Biochemist: The target is an ester cyclase from a Chitinophagaceae bacterium, possibly just one domain: MHSGGNKKFMNHFIEEVINNKNLKAADDLVAEDFIEHIPFPGQGPGRDGLKDVLQFMFTGFPDMKWTVLEQIAERENVVTRVSWTGTHNGEFMGIPPTGKSVEVWGVVIDVVRNNLFAESRIIMDTVSLLQQLGVMP

The starting design is a 72-residue minibinder: MSERKKRMIREFAVSVLVEIRPGTDSFEDLLKFAKAIGMSEDQLKKLKAVHDSGIKDEAELKAALREILKDI

A model of the two together, with the target as the first chain:
Amino acid sequence: MHSGGNKKFMNHFIEEVINNKNLKAADDLVAEDFIEHIPFPGQGPGRDGLKDVLQFMFTGFPDMKWTVLEQIAERENVVTRVSWTGTHNGEFMGIPPTGKSVEVWGVVIDVVRNNLFAESRIIMDTVSLLQQLGVMP
Amino acid sequence: MSERKKRMIREFAVSVLVEIRPGTDSFEDLLKFAKAIGMSEDQLKKLKAVHDSGIKDEAELKAALREILKDI
Repeated sequence: MHSGGNKKFMNHFIEEVINNKNLKAADDLVAEDFIEHIPFPGQGPGRDGLKDVLQFMFTGFPDMKWTVLEQIAERENVVTRVSWTGTHNGEFMGIPPTGKSVEVWGVVIDVVRNNLFAESRIIMDTVSLLQQLGVMP
Repeated sequence: MSERKKRMIREFAVSVLVEIRPGTDSFEDLLKFAKAIGMSEDQLKKLKAVHDSGIKDEAELKAALREILKDI
């Protein structure tokens, strides 16, 4: 898949799996042996680990919405600068719902291989998230 | 709660507590987060002891924090 197709693939993943909360679609879009190089703390391996993290995020922020701000692709790599918004209306990582709305930016570097989401390096501004929730100074 | 979720909650808490500047003069920064995640009074006393000990080595700090949070 050329770089233009890889951007569309990753945007479809973001829209369908994340924005539409369709974790089952990950079974068709994510490699079973998926590698997250910068795992969320305690994240398990593979596609199942990714699905666990996403489920926990959706529980904490049921209205989570990712917006693509810019995107660059070359060969199998797709770099996406994102902003996500949500309302803390469920339990998130031990923190009871605060009702606060958040906006968090990040960058993901993804590898699309064999028409599957194969690898990721994800950086999100987690300190800002926790500050916006009022649980960090 | 599943064991996978407990592990993620514990490891997330450890990660956050390490990222909060443990060398600052203020325990209040740690306390704010620790209370938000529901640490018990006994756990908070142990967290204070770790803070006061001045541990700077990341692996050593993580081990101490994991011990405090083992019952999550």

Where do they meet?

Structural biologist: All structures and effects here are computed predictions, plausible but unmeasured. On binder helix 1, M8, I9 and F12 cover a hydrophobic patch around target F40, F56 and M93, while V16 and I20 reach target L130 and M136. Binder R4 and K5 form salt bridges with target D52 and E91. Helix 2 lies against target G94, V135 and P137.

Biochemist: How would you describe the impact of the binder edit K32→W?

Structural biologist: Negative, the model predicts. The helix 2 lysine rests on target V135. Tryptophan keeps that contact, reaches target P137 and hydrogen-bonds to the backbone of G134, so the contacts don't explain the loss.

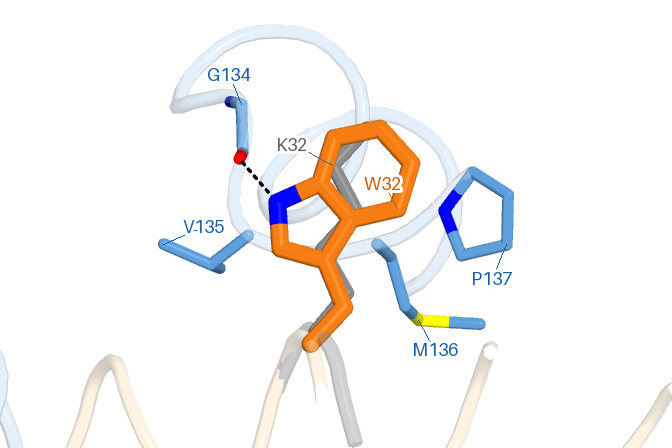
K32→W, with the old side chain gray, the new one orange, and target G134, V135, M136 and P137 blue. Throughout, dashed lines are the polar contacts of just the one model drawn; a bond that most other predictions lack is treated as absent in the text.

Biochemist: Do I9→F, K32→Q, A36→L and I37→L together damage the interface?

Structural biologist: Yes, predicted binding suffers badly. Binder I9 and I37 sit by target G94, and K32 and A36 by target V135. The mutant has no reliable pose. Larger side chains may crowd the interface, but no single edit can be blamed.

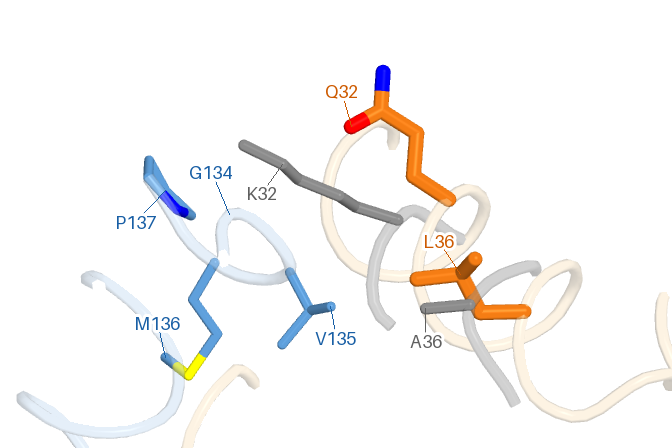
A36→L and K32→Q beside target G134, V135, M136 and P137.

Biochemist: How does E19→Y stack up against the starting design?

Structural biologist: Ahead in predicted binding, so it becomes the working design. The helix 1 glutamate has no steady partner, whereas tyrosine lies against target V127 and M136. Covering those nonpolar side chains with a ring probably outweighs binder S15 loosening from target P41.

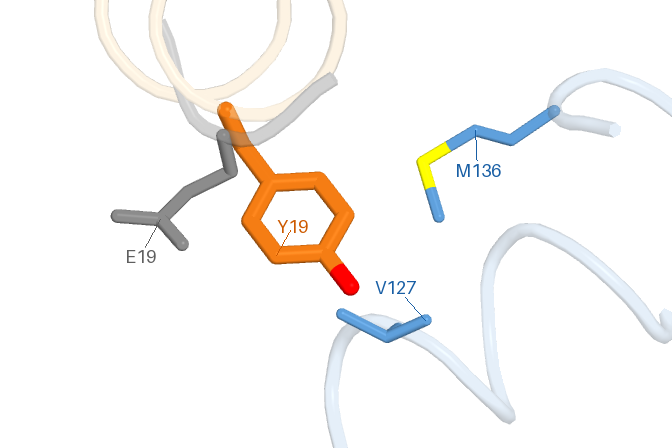
E19→Y with target V127 and M136.

Biochemist: Is binding impaired by R4→A, E11→S, F33→H and A36→V?

Structural biologist: Yes, severely in the model, which cannot place this mutant with confidence. Alanine cannot keep the salt bridge to target D52, serine offers less surface to target P41 and G42, and the other edits alter residues touching target V135. Any could contribute.

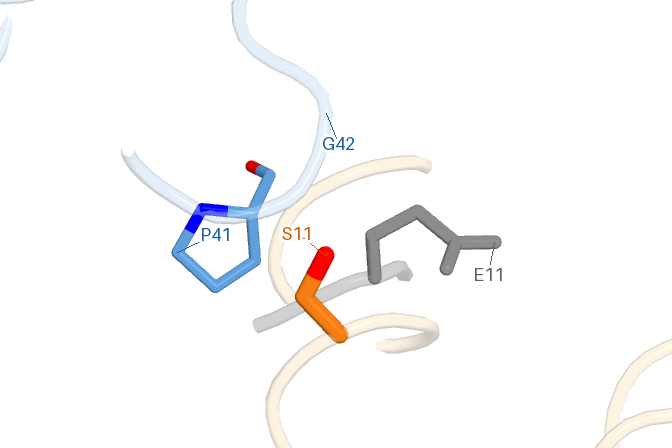
E11→S, laid onto the earlier design's pose, near target P41 and G42.

Biochemist: What is the impact of E11→L, S15→N, F33→N and I37→A?

Structural biologist: Strongly negative, by prediction. Binder E11 and S15 lie near target P41, while F33 and I37 meet target V135 and G94. Stripping hydrophobic bulk from helix 2 may hurt, though there is no trustworthy pose to check.

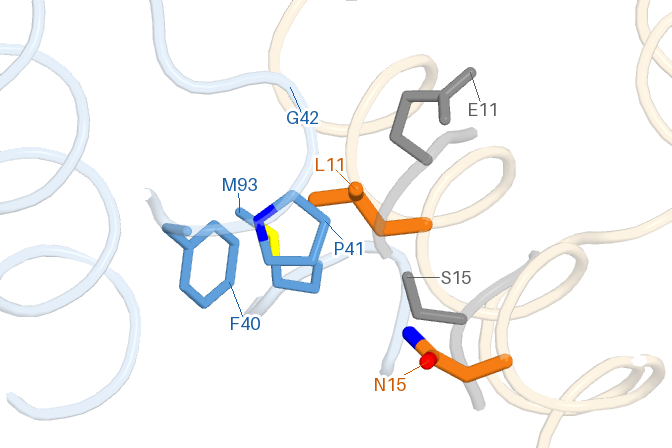
E11→L and S15→N, overlaid on the earlier pose, with target F40, P41, G42 and M93.

Biochemist: Can you tell me whether E11→T, I20→F, A36→E and I37→L damage the interface?

Structural biologist: Yes, binding is expected to suffer greatly, and the new contacts are uncertain. The edits put a ring where binder I20 meets target M136, and a charge where A36 meets nonpolar target V135. Either might fit poorly, but neither is isolated.

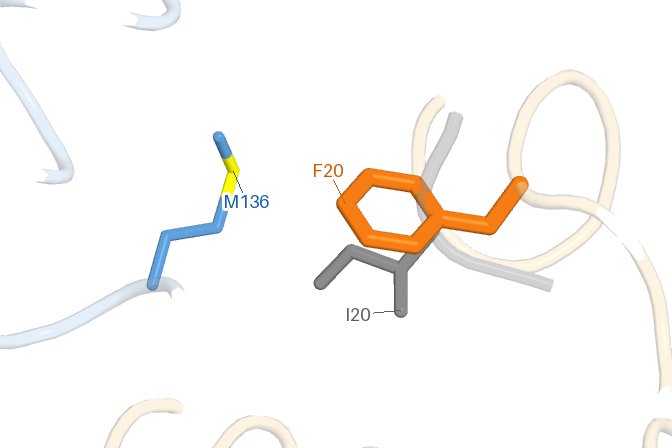
I20→F, overlaid on the earlier pose, beside target M136.

Biochemist: How does K5→E compare with the working design?

Structural biologist: Behind it on predicted binding. This helix 1 position still touches target F56 but loses its salt bridge to target E91. Replacing an attractive pair with like charges plausibly explains the cost.

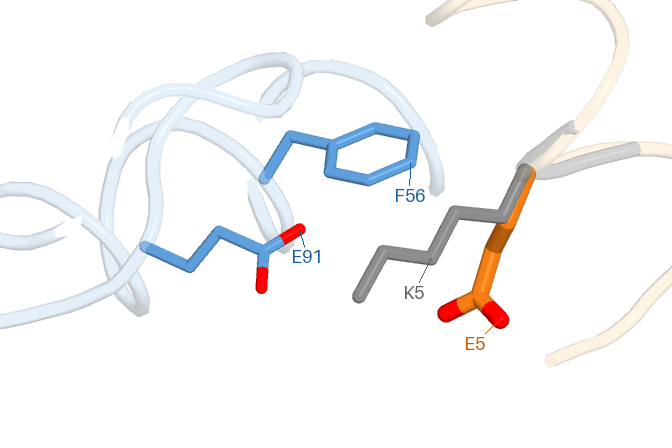
K5→E with target F56 and E91.

Biochemist: Is binding impaired by K5→E combined with G38→E?

Structural biologist: No, it's roughly preserved in the model, and the working design stays. The salt bridge is again lost, but binder loop position 38, previously without a steady contact, now rests on target P96. Compared with K5→E alone, G38→E appears to repay the loss.

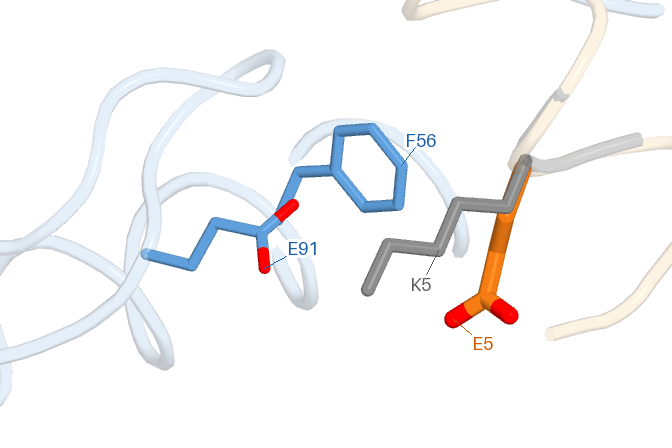
K5→E in the paired mutant, with target F56 and E91.

Biochemist: How would you describe the impact of T24→S with G38→E?

Structural biologist: Positive, by prediction, and both join the working design. Binder loop position 24 has no steady target contact before or after. Glutamate 38 again reaches target P96, offering side-chain carbons that glycine lacks. That probably helps, though T24→S may contribute too.

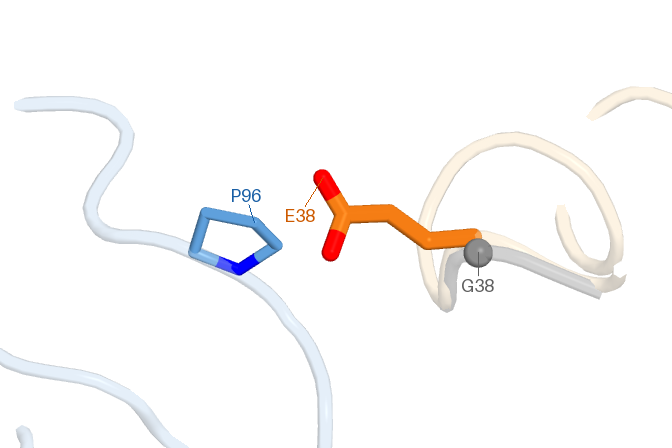
G38→E beside target P96.

Biochemist: Does Y19→F damage the interface?

Structural biologist: Yes, modelled binding suffers. Both rings contact target V127 and M136, so the tyrosine hydroxyl seems to matter, although the contacts don't reveal why.

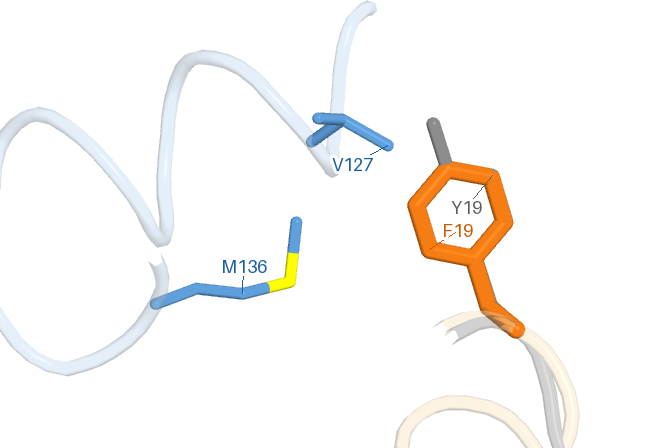
Y19→F with target V127 and M136.

Biochemist: How does S15→E stack up against the working design?

Structural biologist: Roughly level in predicted binding, so it isn't adopted. Serine only grazes target P41, while the longer glutamate settles against it, apparently to little benefit.

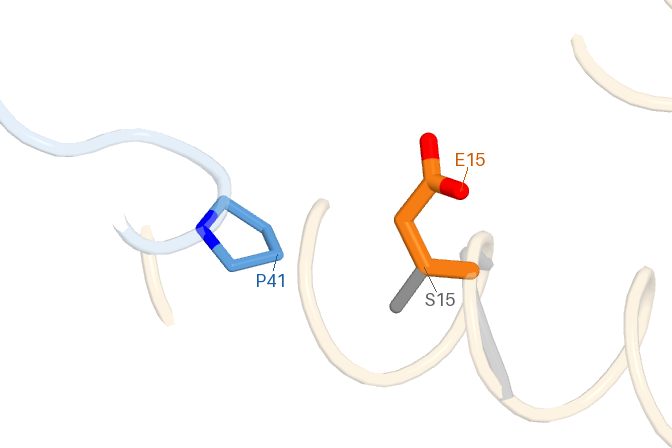
S15→E beside target P41.

Biochemist: Is binding impaired by F33→V?

Structural biologist: Yes, the predicted loss is large. Both side chains touch target V135, so that contact doesn't explain it. Valine is smaller and less suited to helices, so phenylalanine may be supporting the shape of helix 2.

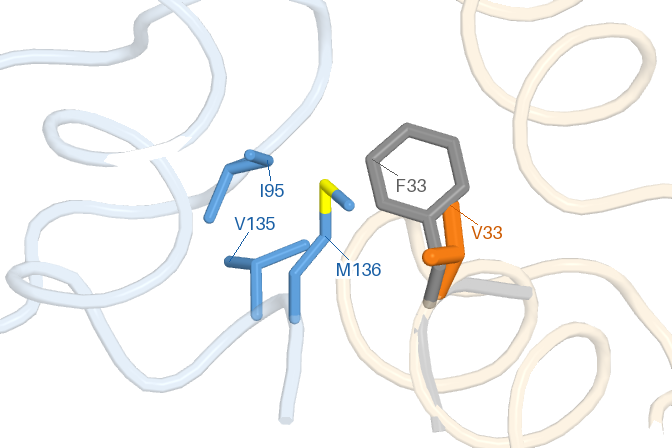
F33→V with target I95, V135 and M136.

Biochemist: What impact does I55→T have?

Structural biologist: Negligible, the model suggests, and isoleucine stays. Neither residue at this binder loop position makes steady contact with the target.

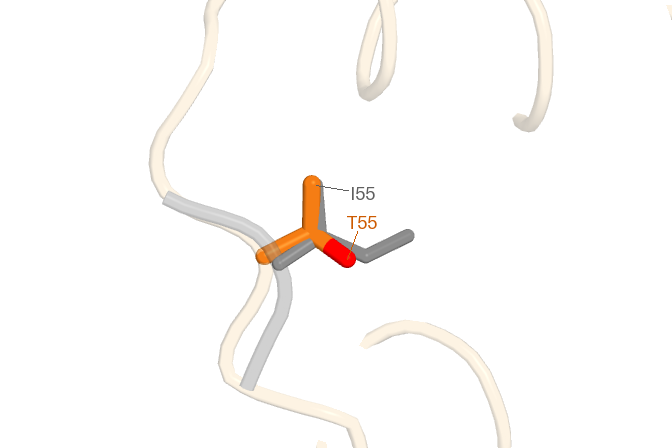
I55→T, with no target residue close enough to draw.

Biochemist: Would R7→Y, D29→V, K32→L and A36→F damage the interface?

Structural biologist: Yes, computed binding falls sharply, leaving no dependable pose. Binder R7 originally hydrogen-bonds to the backbone of target G42, and the others line target V135 through P137. Every mutant enlarging binder A36 so far fares badly, suggesting tight space, but each carries other edits.

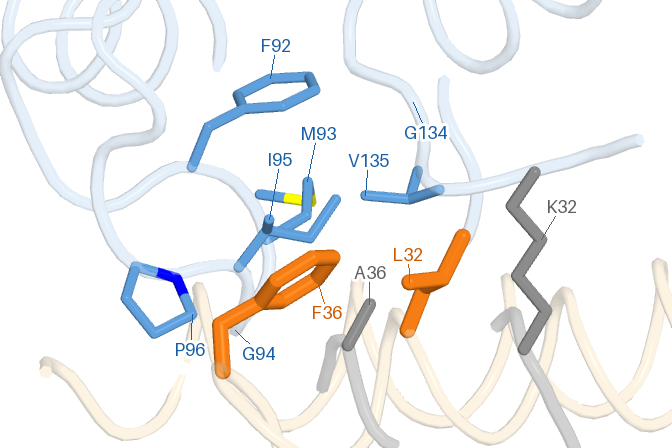
K32→L and A36→F, overlaid on the earlier pose, with target F92 through P96, G134 and V135.

Biochemist: Where does I20→A with A36→M stand against the working design?

Structural biologist: Far behind in predicted binding, with its placement unresolved. Shortening binder I20 may uncover target M136, while methionine may be too large for alanine's spot against target V135. The effects can't be separated.

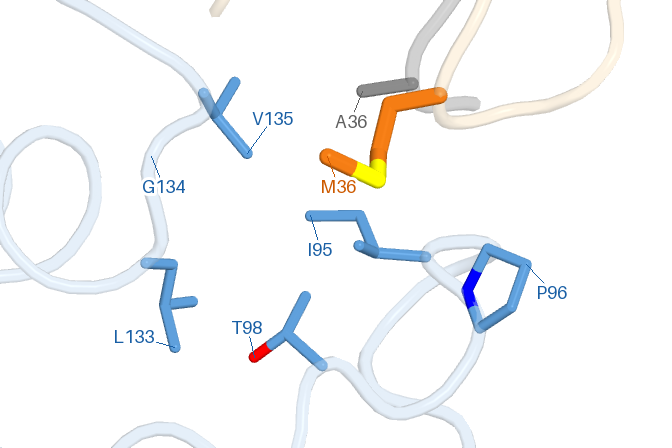
A36→M with target I95, P96, T98, L133, G134 and V135.

Biochemist: Is binding impaired by K5→E, A13→G, S15→E and P22→Q?

Structural biologist: Not at all; it's predicted to improve, and all four helix 1 edits are kept. Binder E5 retains target F56 without the E91 salt bridge, and E15 gains a firmer contact with target P41. Positions 13 and 22 have no steady target contact either way. Since K5→E alone hurts and S15→E alone is neutral, the contacts don't explain the gain, and credit belongs to the combination.

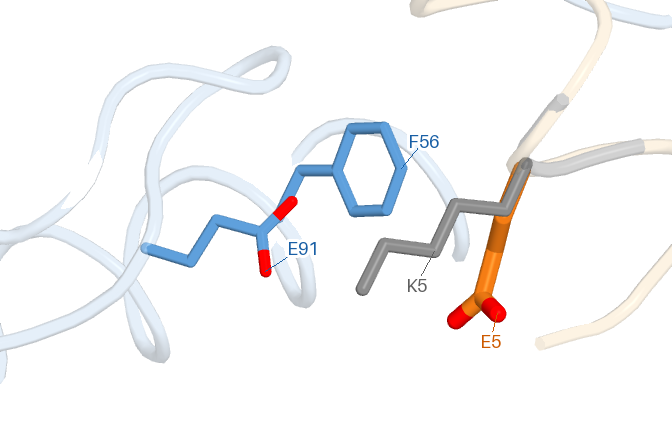
K5→E in the combined mutant, with target F56 and E91.

Biochemist: Which design comes out best overall?

Structural biologist: That one, carrying K5→E, A13→G, S15→E, E19→Y, P22→Q, T24→S and G38→E. Its predicted binding is far better than the start's, and its interface is confidently modelled. Its sequence is: MSEREKRMIREFGVEVLVYIRQGSDSFEDLLKFAKAIEMSEDQLKKLKAVHDSGIKDEAELKAALREILKDI

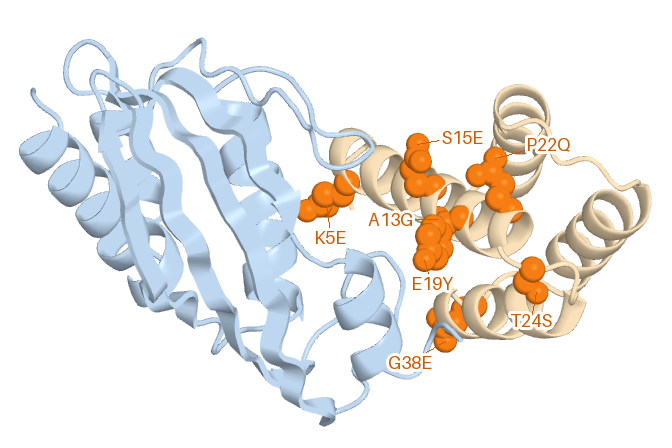
The final complex, with the target pale blue, the binder pale orange, and side chains that differ from the start as orange spheres.

Biochemist: What does this target want from a binder?

Structural biologist: The predictions favor a hydrophobic face on helix 1: M8, I9 and F12 over target F40, F56 and M93, with V16 and I20 on target L130 and M136. Binder R4 pairs with target D52, and E11 lies on target P41 and G42. Those roles rest on modelled contacts, as none of these positions is edited alone.

More direct comparisons favor tyrosine over glutamate or phenylalanine at binder position 19, against target V127 and M136, and glutamate over glycine at 38, against target P96. They also favor phenylalanine over valine at 33, although F33 makes no steady target contact in the final model.

The predictions argue against tryptophan at binder position 32 and, less certainly, against enlarging A36 beside target V135. Giving up the salt bridge to target E91 is costly alone, but other edits can make up for it.